# A minibinder against an HxlR-like helix-turn-helix protein

The target, an HxlR-like helix-turn-helix family protein from Hyphomicrobiales: MKNTTEPNASSPLLSSTPAFQADPEGEGSCPIREVLDRVGDTWSILVVFNLQTGSLRFNALRRAIEGISQRMLTVTLRSLERDGLVARHVRPTSPPEVTYSLTELGHSLAVPIDVLGQWAVKNREEMRSARSRFDAATED

The starting binder, 76 residues long: PSPEEQEEEDRETSEWASRIRSLVDKIEANKEDYFMADTRAKILLNQAKNLARETKNPELKRRLNELIRRLKKILQ

The predicted pose of the binder on its target:
Amino acid sequence: MKNTTEPNASSPLLSSTPAFQADPEGEGSCPIREVLDRVGDTWSILVVFNLQTGSLRFNALRRAIEGISQRMLTVTLRSLERDGLVARHVRPTSPPEVTYSLTELGHSLAVPIDVLGQWAVKNREEMRSARSRFDAATED
Amino acid sequence: PSPEEQEEEDRETSEWASRIRSLVDKIEANKEDYFMADTRAKILLNQAKNLARETKNPELKRRLNELIRRLKKILQ
């Protein structure tokens, strides 16, 4: 193993990005892990998809997401708000009108979700075939 | 509602309808490979129906009814 291919450092943005710095808190948390946890959560994805086109009140979201409980929607919205992906707006009416929308950051996350999902859909049969061939070969 | 409030509501509805149309175009172009196409089409159909029912602007209602027809075709 004599040749080590050195990564091309032609992009200064990657070398200066905080994501390449060690986490001084030492919990093992990283931005990639946190994002993967979010995109792996079906309720969070469905909230993002419902808010892509406009803002919605809590009960409109609850009705639009089949099977979600009020408790689970509350937890999901708080998590998305904590991450800066969803904004909660209160209009000072009587009673107060509360709506939810995607932030600019939340809109930007929908793009990689679509890309990853489309890759998974397009490649599902190939992955299934490879798994079948592997399983058949190892059972011998 | 004042004329200014009606114009603002129409602008918001028009922007929402445009975002719905953009997603409908993407789903139609590649439905078999579009991620969660049926689920997303159902979301958009509900939104388009709600907007069409609420708007008093006949041009916006026609735009939304066209989107509803396209979404129903995606889901059949």

The site comprised a helical target surface around F49, N50 and Q52, the adjoining T53–L56 loop, and a helical stretch from I113 to Q118. The binder approached it with helix 1, helix 2 and the loop between them. Every structure and binding effect described here was predicted by computation, and none was measured. Each mutant was built on the best design so far, called the reference, and compared with it.

## The two helices and their connecting loop

For the mutant combining W16R, A17I and Y34E, the interface was predicted to bind better. In helix 1, W16 had hydrogen-bonded to target T53 and lain against T53, G54 and L56. R16 kept the G54 contact and hydrogen-bonded to the backbone of target S55, while position 17 made no lasting contact before or after. In the binder's loop, Y34 had only grazed target D114 and Q118; E34 hydrogen-bonded to Q118 but put its negative charge near D114. No edit could be credited alone, and all three entered the reference.

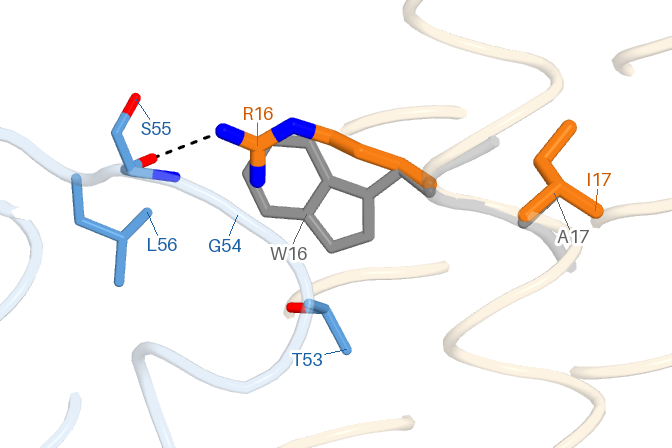
W16R and A17I beside target T53, G54, S55 and L56, with old side chains in gray, new ones in orange and target residues in blue. Only one of the repeated predictions is pictured each time, with dashes for its possible hydrogen bonds; the text follows the consensus of the predictions, so the two can differ.

The predicted verdict on E34R, F35E and Q47M together was far worse, and no reliable binding mode emerged. The mutant gave up E34's bond to target Q118, the F35 ring that rested on target F49, I113 and G117, and the Q47 amide that bonded to target T53 and the N50 backbone. Burying a carboxylate or losing the amide could each have been costly.

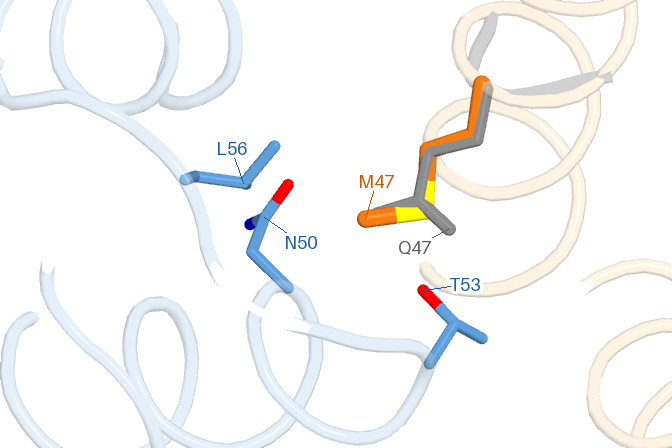
Q47M laid onto the earlier design's pose, with target N50, T53 and L56.

R40F, in helix 2, came out far behind the reference in the prediction. R40 had lain against target F49, hydrogen-bonded to Q52 and formed a salt bridge with D114. Phenylalanine could supply neither polar interaction, which may be why the mutant could not be placed with confidence.

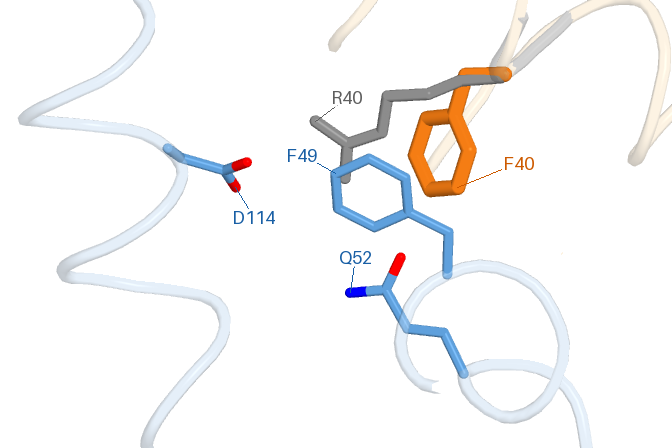
R40F laid onto the earlier design's pose, with target F49, Q52 and D114.

Introduced into the binder's loop, D33M improved predicted binding and was carried forward. Both side chains rested against target K122, and the bond from binder E34 to target Q118 disappeared, so the contacts did not explain the gain. Shedding a charge that was costly to shield from water may have helped.

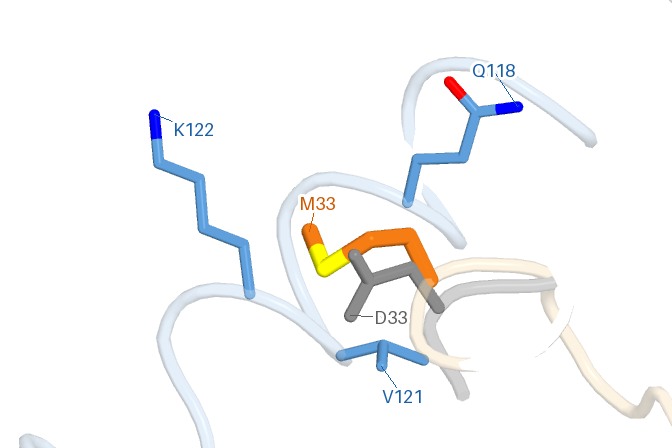
D33M with target Q118, V121 and K122.

With I20R, E34D and F35Y, the interface was expected to bind far worse, and its geometry was uncertain. A charged residue replaced I20, which had touched target T53. Position 34, previously near target D114, stayed acidic, and the ring at 35 gained a hydroxyl that might have suited its nonpolar surroundings poorly. These effects could not be separated.

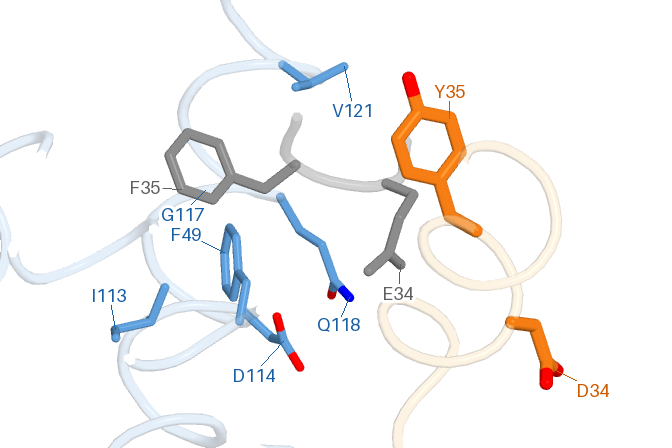
F35Y and E34D laid onto the earlier design's pose, with target F49, I113, D114, G117, Q118 and V121.

Taken together, M33A, E34A and F35N were far worse by prediction, leaving no dependable pose. The charge near target D114 was gone, but so were the methionine against target K122 and the ring against F49, I113 and G117. The loop had plausibly lost too much nonpolar surface.

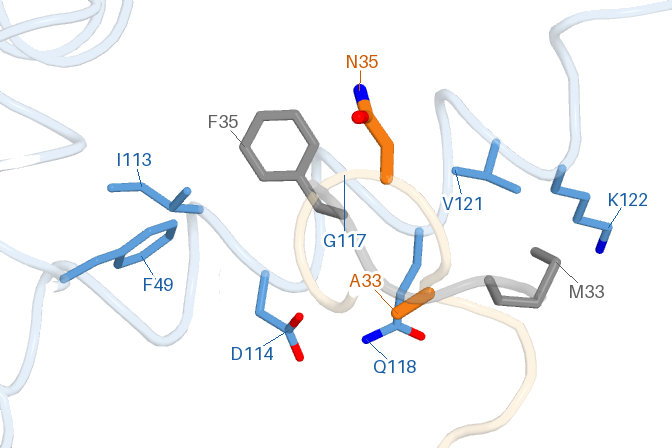
F35N and M33A with target F49, I113, D114, G117, Q118, V121 and K122.

R40Y fell far behind the reference in the model, also without a trustworthy pose. Tyrosine could donate a hydrogen bond but offered no positive charge to target D114. Both aromatic replacements thus suggested that this position needed arginine's charge and flexible reach.

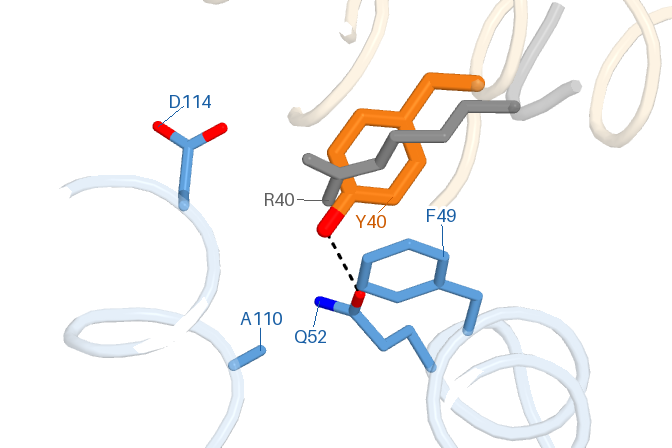
R40Y with target F49, Q52, A110 and D114.

## The contacts around target F49 and T53

In helix 1, R16K impaired predicted binding. R16 had by then settled against target T53 and G54 while bonding to the S55 backbone, whereas K16 merely brushed T53. Since the charge was conserved, arginine's advantage probably lay in its length and its broad, hydrogen-donating guanidinium group.

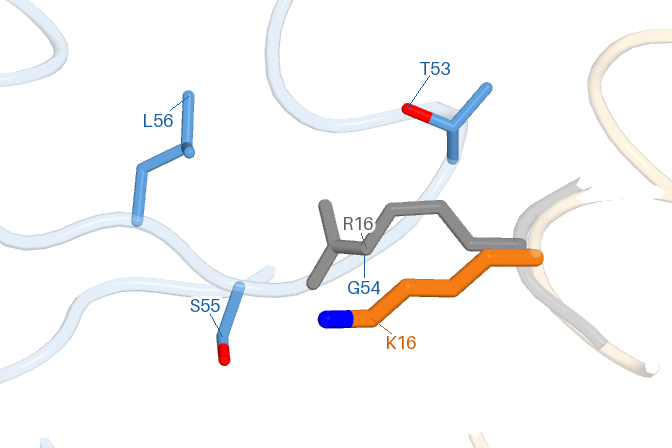
R16K with target T53, G54, S55 and L56.

For the F35L mutant, the modelled interface bound far worse. Leucine kept the contact with target G117 but lost those with F49 and I113. Hydrophobicity alone was apparently insufficient, and spanning this patch seemed to require the larger, flat ring.

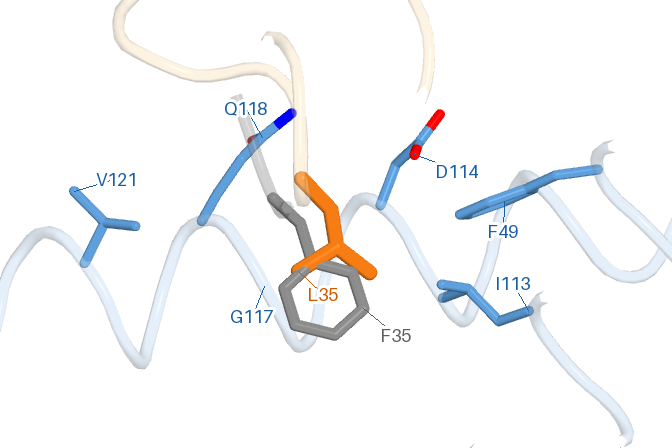
F35L with target F49, I113, D114, G117, Q118 and V121.

The computed verdict on L23A was likewise far worse. L23, in helix 1, had rested on target Q52, which alanine no longer reached, and binder R16 also lost its contact with target T53. The leucine may therefore have helped seat the helix as well as filling space.

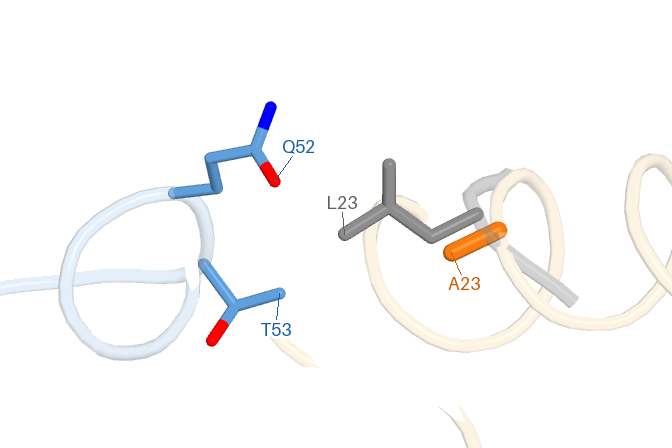
L23A with target Q52 and T53.

## The loop beside target D114 and the helices beside T53

E34Y, which restored the starting residue, came out ahead in the prediction and became part of the reference. Tyrosine only skimmed target D114, but it removed the neighboring like charge. Binder M33 moved from target K122 to Q118, adding a hydrogen bond through its own backbone, and the backbone of binder F35 bonded to D114. Relief of repulsion may have let the loop settle against the target helix.

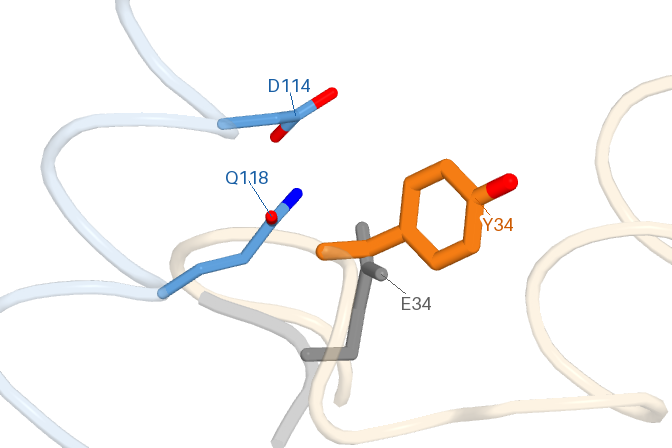
E34Y with target D114 and Q118.

Introduced together, R16T, R19Q and M33L greatly impaired predicted binding. T16 and Q19 still touched target T53, but the arginines' bonds to the target backbone at S55 and T53 were gone, as was the G54 contact. L33 lay against target K122 instead of Q118, and binder F35 lost its backbone bond to target D114. With both regions disturbed, no single edit could be blamed.

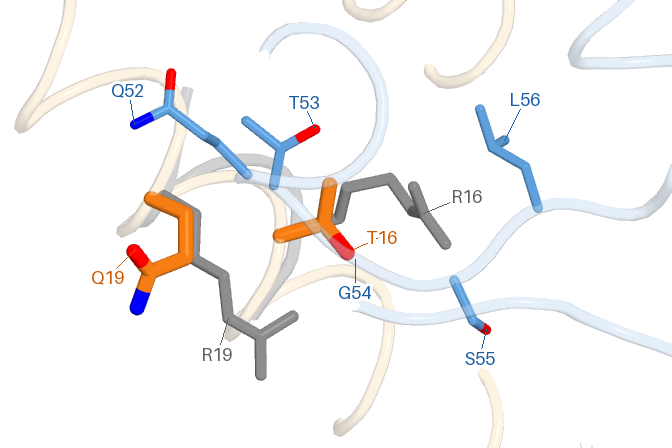
R16T and R19Q with target Q52, T53, G54, S55 and L56.

With R16Y alone, the interface was predicted to bind far worse. Tyrosine touched target T53 but neither covered G54 nor bonded to the S55 backbone, and the backbone bond from binder F35 to target D114 also vanished. As with lysine, the missing grip on the target loop was a likely cause.

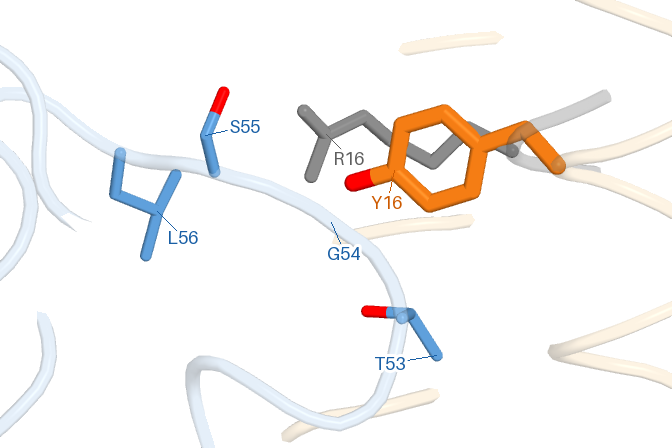
R16Y with target T53, G54, S55 and L56.

F35K was, in the model's terms, far worse, and yielded no credible pose. In this reference, F35 had leaned on target I113 while its backbone bonded to D114. Lysine might have paired with that aspartate, but a flexible, charged chain evidently could not stand in for the ring.

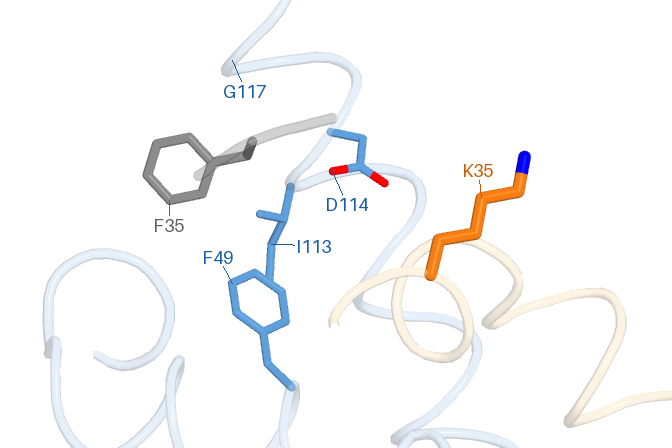
F35K laid onto the earlier design's pose, with target F49, I113, D114 and G117.

The mutant carrying M33D, D38E and Q47N was predicted to trail far behind the reference. D33 only glanced off target Q118, V121 and R124, and position 38 in helix 2 remained without steady contact. The shorter N47 kept the bond to target T53 but lost that to the N50 backbone. Binder R16 released target S55, and the backbone bond of binder F35 switched from target D114 to Q118. The reversal at 33 agreed with the earlier preference for methionine, though its share was unknown.

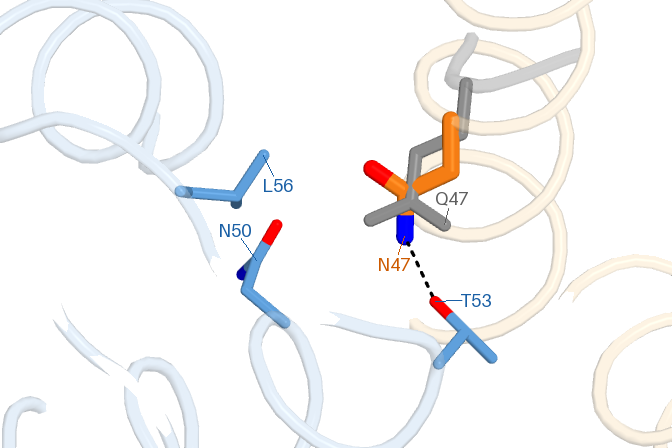
Q47N with target N50, T53 and L56.

In combination, R16Y, Y34K and Q47L severely impaired predicted binding and left the pose unresolved. The edits removed R16's hold on the target loop, put a positive charge where Y34 had grazed target D114, and replaced the amide that bonded to target N50 and T53. R16Y had been very costly alone, so little could be inferred about the other two.

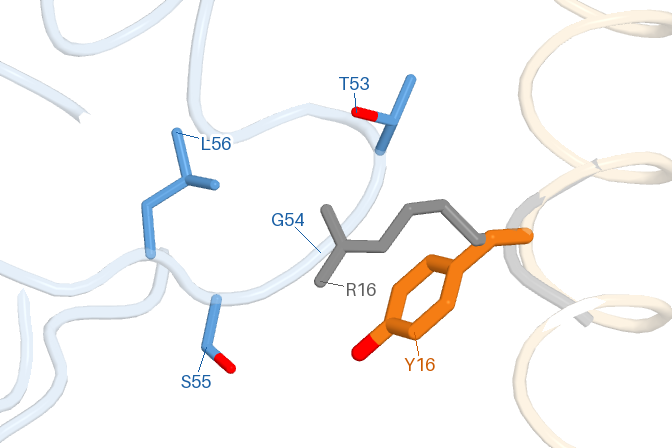
R16Y laid onto the earlier design's pose, with target T53, G54, S55 and L56.

## The whole interface

The best design was the reference established by E34Y: PSPEEQEEEDRETSERISRIRSLVDKIEANKEMYFMADTRAKILLNQAKNLARETKNPELKRRLNELIRRLKKILQ

It differed from the start by W16R, A17I and D33M, and was predicted to bind far better, with a confidently modelled interface.

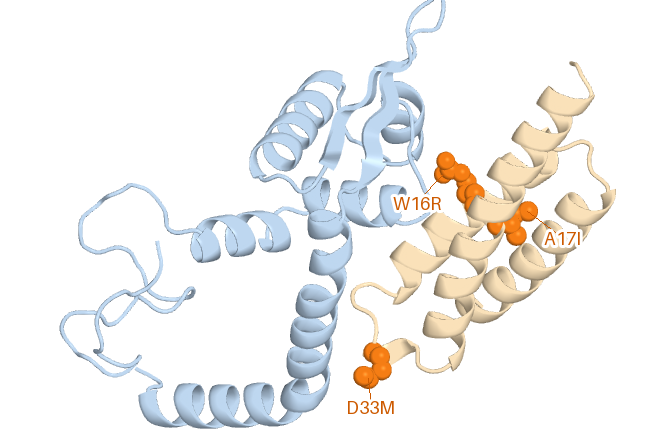
The final complex, with the target in pale blue, the binder in pale orange and side chains that differ from the start as orange spheres.

The predictions favored a binder with arginine at 16 to reach the backbone of the target's T53–S55 loop, leucine at 23 against target Q52, phenylalanine at 35 against target I113, and arginine at 40 to engage target F49, Q52 and D114. In the binder's loop, they preferred methionine to aspartate at 33 and tyrosine to glutamate at 34. Binder R19, I20, M36, I43 and Q47 completed the interface with hydrogen bonds and nonpolar contacts around target F49, N50 and T53, although none was varied alone. The substitutions to avoid, on these predictions, were lysine or tyrosine at 16, alanine at 23, a smaller or charged side chain at 35, an aromatic at 40, and an acid at 34 beside target D114.